# Antibody Fv replacements against an NmrA family protein

The surface this antibody covers is made of short stretches of helix and their neighbouring loops, with a mix of nonpolar side chains, charged groups and exposed backbone. It belongs to an NmrA family NAD(P)-binding protein from Actinomycetes, and the sequence shown may be just one domain. All structures here are generated by a model, and all effects on binding are computed from them, not measured.

Target sequence: MWTIIKPGFFMENFRLDASYLLPRGVEGGIVSVLKPSTRLSLVAVHDIGVTVAAAVAEPARFHRVELELASDHLPMTAIAETLGRALGAPLTAPDMTEAEALAAGMPAYAGLSMELMNLAGQPARPEFARELGIPLTSFETWTRTGL

Starting Fv: VH: QVQLQESGPGLVKPSETLSLTCTVSGGSIKESGKRWGWIRQPPGKGLEWIGSIVFTGNTFYNPSLKSRVTISVDTSKNQFSLKMNSMTAADTAVYYCARVSFEKSSSKPNIWYSYFDYWGQGTLVTVSS VL: QSALTQPPSVSGAPGQRVAISCTGSSANVGGGNVVHWYQQLPRTAPKLLIYGNSKRPSGVPDRFSGSQSGTSASLVITGLQPEDEADYFCQSYDKSQKALVFGTGTKVTVL

In silico complex, binder last:
């Protein structure tokens, strides 16, 4: 018996203390090479834990399942708007070059994976976990407790 | 039009917890793009930002005070509150609540300016035996 | 903590010009950071005077002006009036501390 869980983009990457998408605080805005129209398959770390627990509890139901796990699926424009609402600031989705993003504090390792997301997107969708009966956390709900 | 008013005890014993409430009127604490802050001023001295809160419950604290401070919001009452633990004589100050606003740069859309546009009248808190 | 440094006091006669400096660092003034100014009349709450380096809220006289150059900012009062006798504070955001910071304050005395 085996199950493969493939989580998407961690919502926790948007935390201020992660120093990843907001490396210069809220006033410095979102820093990334992800384009405004790029959609992310977001996942809350809690939902990964819930999914693993369900698979352990019901191995026959999850046997030979490859789950592309997402909690939400949003364009960067909607992500920025939701994040700005939670942080009390008018954030926008950036449209910046890799050179600009590196100078603003993007980690050097992040650019290639983000450019791949711009080109090809991510395969995970919330519907896949929902079909297995897994409760999911929307990005908006996550921003109320997870930032 | 937006008005803020502090309320709470003016005297706190050493080692005890300060609890203050700010009531917002003439506007909604749920207004988009705003934060709600606490600032203090020891007698004859300068201003120190304590922390701020968004109506969603997200908080921002001055690192120098973070270990002792809790800010909370009650949207149904249009209020936000400050609790500060382990009070000492050095914490004697006038405590202000204020609204934090952001202004967008006209020339650089990813640059924002945060400032305090409305202040309460302040309440003196004395820490004394 | 990175503080914004201001002179403790300045003075001038009615009608004169006074200037108040606010000296910071690359973490808190310039490079996208701006300076705001507050006037605190005796025994009152601070009041927003200048925001975004140089913008005046409605009701602030045009004899108050602000500017920023390098890692310093300046508040200028022209045509000094007796009612301008107050404490003045600058304020910015400090990127390295991720905190709002106020200047040390300047008392303006009208002679």
């Amino acid at each position: 018996m085996w199950t493969i869980i493939k989580p998407g983009f961690f919502m926790e990457n948007f935390r201020l203390d992660a120093s990843y998408l907001l490396p210069r605080g809220v006033e410095g805005g979102i820093v990334s090479v992800l384009k405004p129209s790029t959609r992310l398959s977001l996942v809350a770390v809690h939902d990964i834990g819930v999914t693993v627990a369900a698979a352990v509890a019901e191995p026959a139901r999850f046997h030979r399942v490859e789950l592309e796990l997402a909690s939400d699926h949003l364009p960067m424009t909607a992500i920025a708007e939701t994040l700005g609402r939670a942080l009390g600031a008018p954030l926008t989705a950036p449209d910046m070059t890799e050179a600009e993003a590196l100078a603003a504090g993007m980690p050097a390792y992040a650019g290639l994976s983000m450019e791949l997301m711009n080109l090809a997107g991510q395969p995970a969708r919330p519907e896949f976990a929902r079909e297995l009966g897994i409760p999911l956390t929307s990005f908006e709900t996550w921003t109320r407790t997870g930032l | 039009q937006v008005q803020l008013q502090e309320s709470g005890p003016g005297l706190v014993k050493p080692s005890e917890t300060l609890s203050l409430t700010c009531t917002v009127s003439g506007g909604s604490i749920k207004e988009s793009g705003k934060r709600w802050g606490w600032i203090r001023q020891p007698p004859g001295k300068g201003l120190e930002w304590i922390g701020s809160i968004v109506f969603t419950g997200n908080t921002f604290y001055n690192p120098s005070l973070k270990s002792r401070v809790t800010i909370s919001v009650d949207t149904s009452k249009n209020q936000f509150s400050l609790k500060m633990n382990s009070m000492t004589a050095a914490d004697t100050a006038v405590y202000y609540c204020a609204r934090v606003s952001f202004e967008k740069s006209s020339s650089k859309p990813n640059i924002w300016y945060s400032y305090f546009d409305y202040w309460g009248q302040g309440t003196l808190v004395t820490v004394s035996s | 903590q990175s503080a914004l440094t201001q002179p403790p006091s300045v003075s001038g006669a009615p009608g004169q010009r006074v200037a108040i400096s606010c000296t910071g660092s690359s973490a808190n003034v310039g490079g996208g950071n701006v300076v705001h100014w507050y006037q605190q009349l005796p025994r009152t709450a601070p009041k927003l005077l200048i925001y975004g380096n140089s913008k005046r809220p409605s009701g602030v006289p045009d004899r108050f002006s602000g500017s920023q150059s390098g890692t310093s900012a300046s508040l200028v009062i022209t045509g000094l009036q007796p009612e301008d006798e107050a404490d003045y504070f600058c304020q910015s955001y400090d990127k390295s501390q991720k905190a709002l910071v106020f200047g040390t304050g300047t008392k303006v005395t009208v002679l």

Numbering runs sequentially along each chain and follows no antibody scheme. Binder residues are marked VH or VL, and unmarked residues belong to the target. Each mutant is made from the best design so far and compared with it.

## 1. VH position 102

The replacement is F to S at position 102, in CDR-H3, where the phenyl ring lies against E27, A89 and P90. Predicted binding is essentially unchanged, and the starting design stays.

Serine reaches only P90. Elsewhere, VH R35 gains a salt bridge with E27, VH F60 meets V26 and VH K104 meets P90, while the hydrogen bonds from VH R35 to the L87 backbone and from VH N110 to T92 disappear. These gains and losses may roughly cancel.

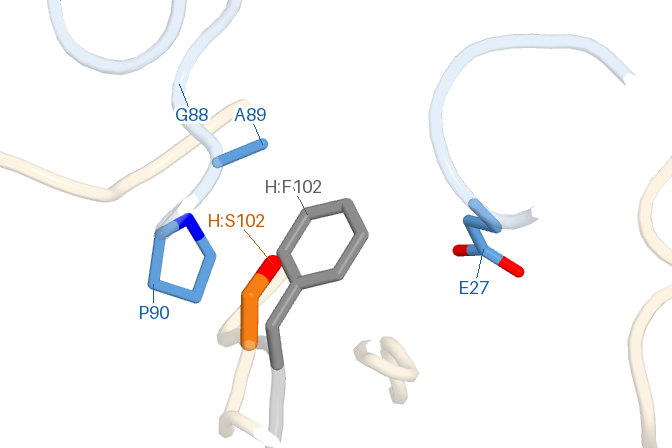
F to S at VH 102 near target E27, G88, A89 and P90, with the old side chain gray, the new one orange and target residues blue. Throughout, dashed lines are the polar contacts of just the one model drawn; only those that persist from model to model count as bonds in the text.

## 2. VH position 33

In CDR-H1, the mutant carries G to T at position 33. The glycine only grazes G88 and A89. The two designs perform about equally in silico, so threonine is not kept.

The new side chain rests against A89 and P90, but VH T56 loses touch with R144. There seems to be room for a small side chain here, although filling it does not by itself bring a gain.

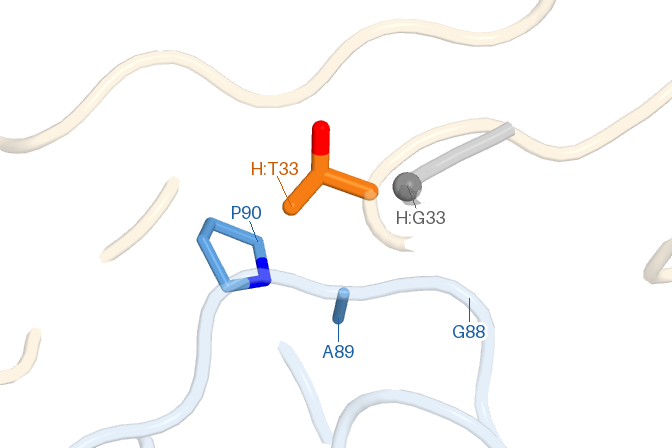
G to T at VH 33, beside target G88, A89 and P90.

## 3. VH position 54

This mutant has V to L at position 54, in CDR-H2. Valine sits against A86, L87 and G88, where a target helix runs into a loop. The replacement is predicted to impair binding severely and is dropped.

The model cannot place the mutant reliably, so its contacts are unknown. Both residues are nonpolar, which points to shape as the likely problem: leucine reaches farther and may not fit so close to the target backbone.

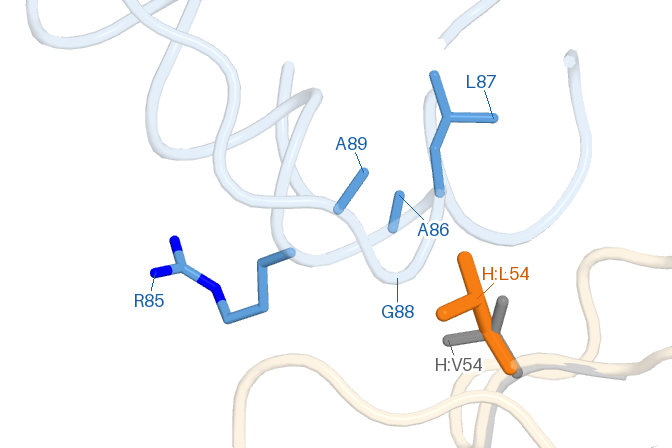
V to L at VH 54, overlaid on the earlier design's pose beside target R85 through A89.

## 4. VH position 109

The replacement is P to A at position 109, a CDR-H3 residue with no consistent target contact. It makes no appreciable difference in silico, and proline stays.

Alanine brushes R24 and G28, while VH F102 loses its contact with E27. The position appears peripheral, and the loop seems not to depend on proline's rigidity.

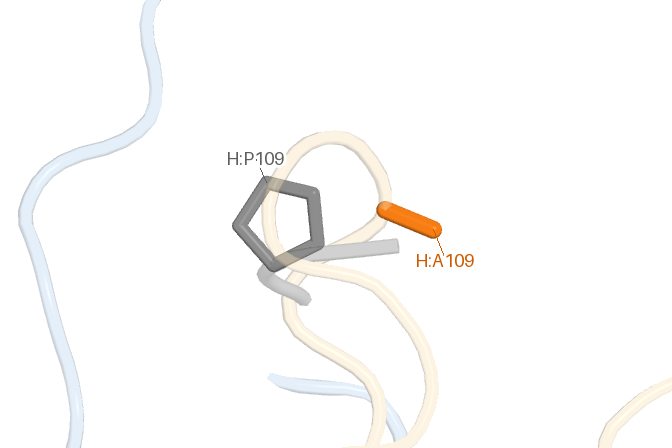
P to A at VH 109, with the old binder overlaid on the new pose and no target residue near enough to draw.

## 5. VH position 112

Also in CDR-H3, this mutant has W to A at position 112. The tryptophan leans on P90. The mutant outperforms the starting design in silico and becomes the best design so far.

Alanine still touches P90, and its backbone now forms a hydrogen bond with the backbone of E27. VH K104 also reaches P90. Removing the bulky indole probably lets the loop settle close enough for the main chains to pair.

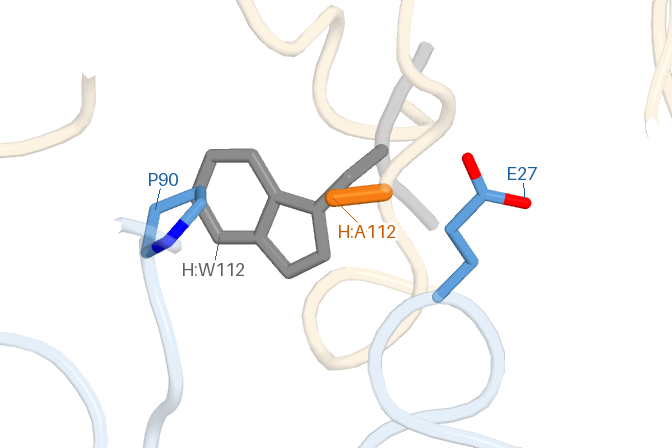
W to A at VH 112, with target E27 and P90.

## 6. VH position 35

The replacement is R to L at position 35, in CDR-H1. Arginine donates a hydrogen bond to the L87 backbone and lies against G88. The mutant underperforms by a wide margin in silico, so arginine is retained.

No dependable pose emerges. Leucine is shorter and its side chain has no hydrogen-bond donor, so it plausibly leaves the L87 carbonyl without a partner.

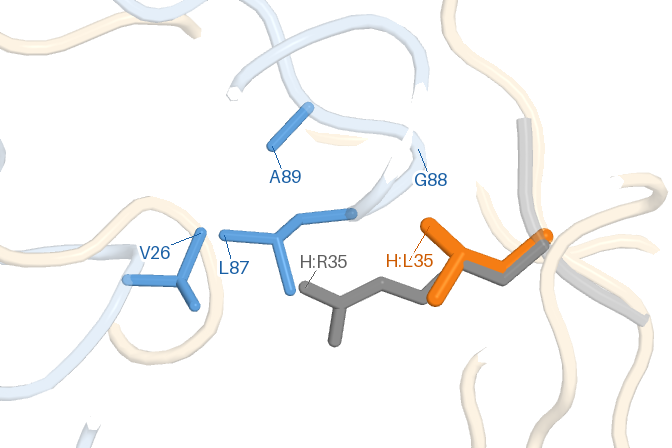
R to L at VH 35, overlaid on the earlier design's pose near target V26, L87, G88 and A89.

## 7. VH position 110

This mutant carries N to I at position 110, in CDR-H3. In the best design so far, the asparagine forms a hydrogen bond with the I30 backbone. Isoleucine is predicted to impair binding greatly and is not carried forward.

The modelled complex is too uncertain for contacts to be read. Exchanging an amide for a branched hydrocarbon removes the side chain's capacity to bond with the target backbone, and it may also distort the loop.

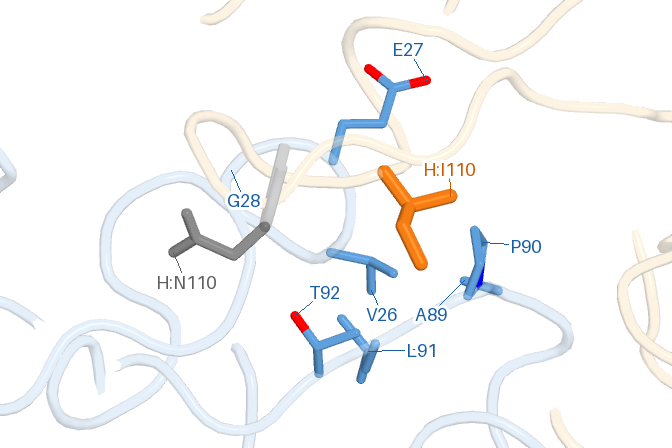
N to I at VH 110, overlaid on the earlier design's pose near target V26 through G28 and A89 through T92.

## 8. VH position 35

Here the replacement is R to G at position 35, removing the side chain that bonds to the L87 backbone and touches G88. In silico, the mutant underperforms heavily and is set aside.

As with leucine, the model finds no trustworthy placement. Glycine has no side chain to clash, so the two results together suggest that the loss of arginine itself is the problem.

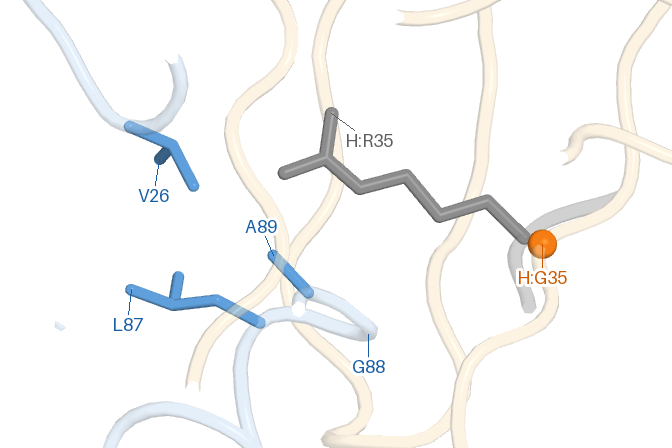
R to G at VH 35, overlaid on the earlier design's pose near target V26, L87, G88 and A89.

## 9. VH position 33

The mutant has G to N at position 33, where glycine makes only glancing contact with G88 and A89. This replacement is predicted to improve binding, and it joins VH A112 in the best design so far.

Asparagine lies against A89 and P90, and the neighbouring VH K34 gains a main-chain hydrogen bond with G88. Threonine touched the same residues without producing that bond, so the benefit may come from how asparagine positions CDR-H1. The comparison is imperfect, because threonine was tried with VH W112 still present.

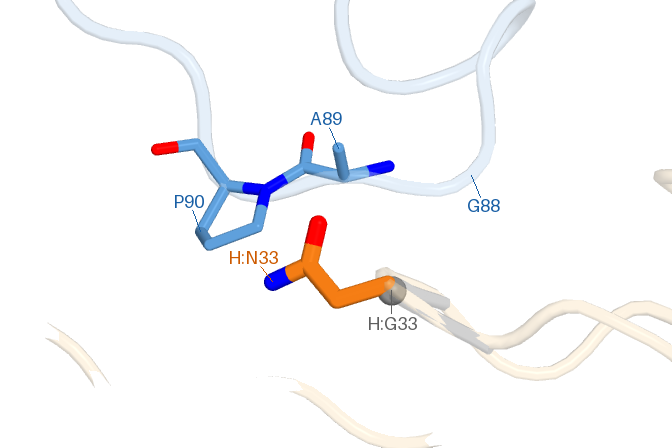
G to N at VH 33, beside target G88, A89 and P90.

## 10. VL position 95

In CDR-L3, the replacement is K to F at position 95. The lysine has no lasting contact with the target. Phenylalanine outperforms it in silico and is carried forward with VH N33 and VH A112.

The ring settles against R24 and G28. VH R35 gains a salt bridge with E27, VH N58 meets L87 and VH F102 touches E27, though the VH S114 backbone loses a hydrogen bond to E27. A flat, uncharged ring probably suits the surface of an arginine and a glycine better than lysine, whose charge R24 could repel.

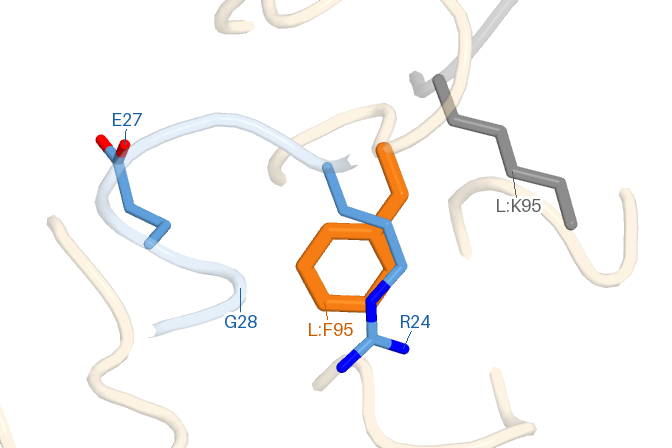
K to F at VL 95, with the old binder overlaid on the new pose near target R24, E27 and G28.

## 11. VH position 35

This mutant has R to Y at position 35. The arginine now pairs with E27 as well as bonding to the L87 backbone. A large drop in binding is predicted, and the best design so far stands.

Tyrosine keeps a hydrogen bond to the L87 backbone and contacts L87 and G88, but cannot form the salt bridge. Also lost are the VH K34 bond to G88, the VH N58 bond to the T143 backbone and the VH T56 contact with R144. A donor alone therefore seems insufficient. Since leucine and glycine fare badly even before the salt bridge is present, arginine's reach and shape probably matter along with its charge.

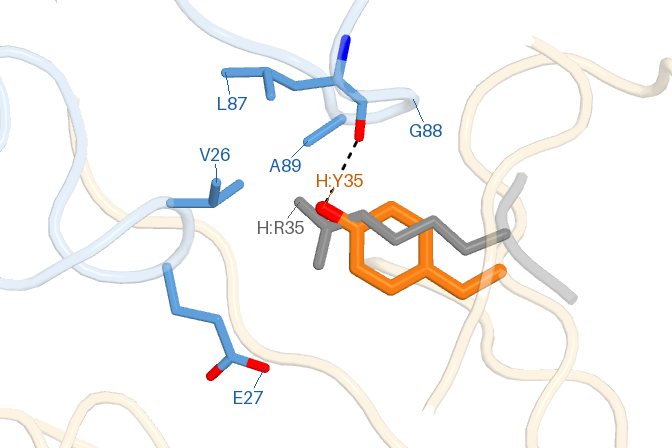
R to Y at VH 35, among target V26, E27, L87, G88 and A89.

## 12. VH position 114

The replacement is S to R at position 114, in CDR-H3. Serine sits against E27 and forms a hydrogen bond with it. The mutant markedly underperforms in silico, so serine remains.

The new arginine contacts E27 and forms a salt bridge with it, and VH N110 gains a hydrogen bond to T92. However, VH R35 loses its own bridge to E27, and VH N58 parts from L87 and L147. The larger residue appears to compete for a glutamate that already has a partner, unsettling the surrounding interface.

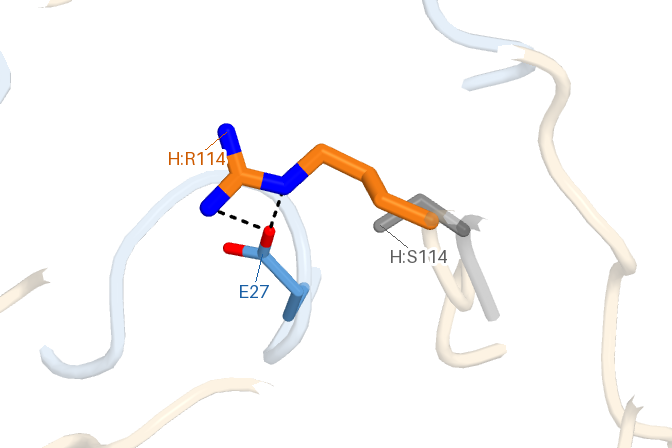
S to R at VH 114, next to target E27.

## 13. VL position 93

This mutant carries Y to W at position 93, in CDR-L3. Tyrosine rests against E27 and forms a hydrogen bond with the R24 backbone. Tryptophan is predicted to impair binding and is not adopted.

It keeps the E27 contact but loses the hydrogen bond, and VL K98 comes away from R24 and G25. The wider ring, lacking a hydroxyl at its tip, probably fits this loop less closely.

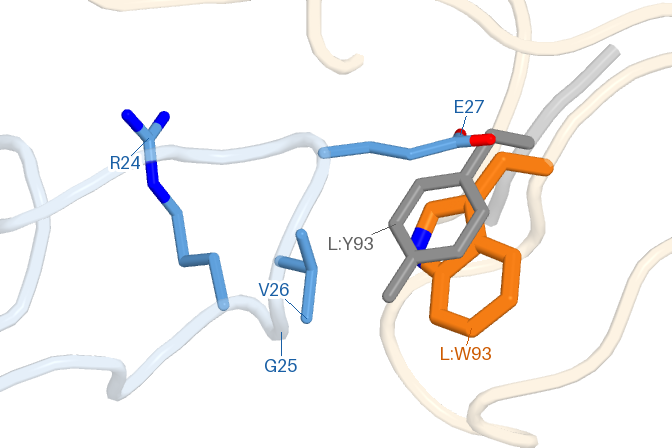
Y to W at VL 93, beside target R24, G25, V26 and E27.

## 14. VH position 34

In CDR-H1, the replacement is K to D at position 34. The lysine's main chain forms a hydrogen bond with that of G88. With aspartate, the design underperforms in silico, and lysine is kept.

Aspartate makes no persistent target contact. Because the lost bond belongs to the backbone, the effect is probably indirect, perhaps a shift in loop shape caused by the shorter, oppositely charged side chain.

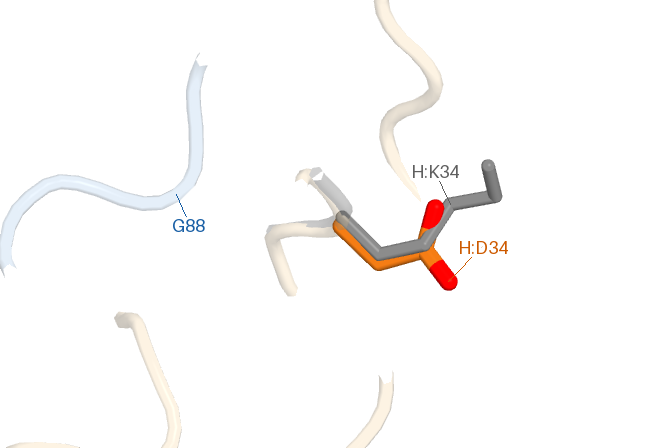
K to D at VH 34, near target G88.

## The best design and what the target favors

The overall best design is mutant 10. It combines G to N at position 33 and W to A at position 112 in VH with K to F at position 95 in VL. It far outperforms the starting design in silico, and its interface is modelled with confidence.

Final Fv: VH: QVQLQESGPGLVKPSETLSLTCTVSGGSIKESNKRWGWIRQPPGKGLEWIGSIVFTGNTFYNPSLKSRVTISVDTSKNQFSLKMNSMTAADTAVYYCARVSFEKSSSKPNIAYSYFDYWGQGTLVTVSS VL: QSALTQPPSVSGAPGQRVAISCTGSSANVGGGNVVHWYQQLPRTAPKLLIYGNSKRPSGVPDRFSGSQSGTSASLVITGLQPEDEADYFCQSYDFSQKALVFGTGTKVTVL

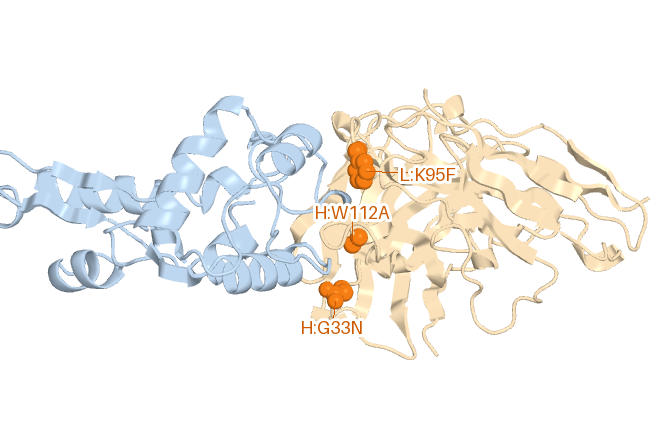
The final complex, with the target pale blue, the binder pale orange and the side chains that differ from the start shown as orange spheres.

The predictions favor a binder that grips two target segments, R24 to I30 and A86 to P90, with much of the hydrogen bonding directed at their backbone. Arginine at VH 35 links the two through E27 and L87. Around it, the model prefers compact valine at VH 54, polar asparagine at VH 110 for the I30 backbone, small serine at VH 114 for E27, and tyrosine at VL 93 for the R24 backbone. VH T56, N58 and F60 extend the interface over A86, T143, R144 and L16, though no mutant tests them.

Predicted gains come from alanine at VH 112 and asparagine at VH 33, each accompanied by new main-chain pairing, and from phenylalanine at VL 95 covering R24 and G28. VH 102 and 109 tolerate the smaller residues tried. The predictions argue against replacing VH R35, enlarging VH 54 or VL 93, making VH 110 nonpolar, placing aspartate at VH 34, or crowding E27 with another arginine at VH 114.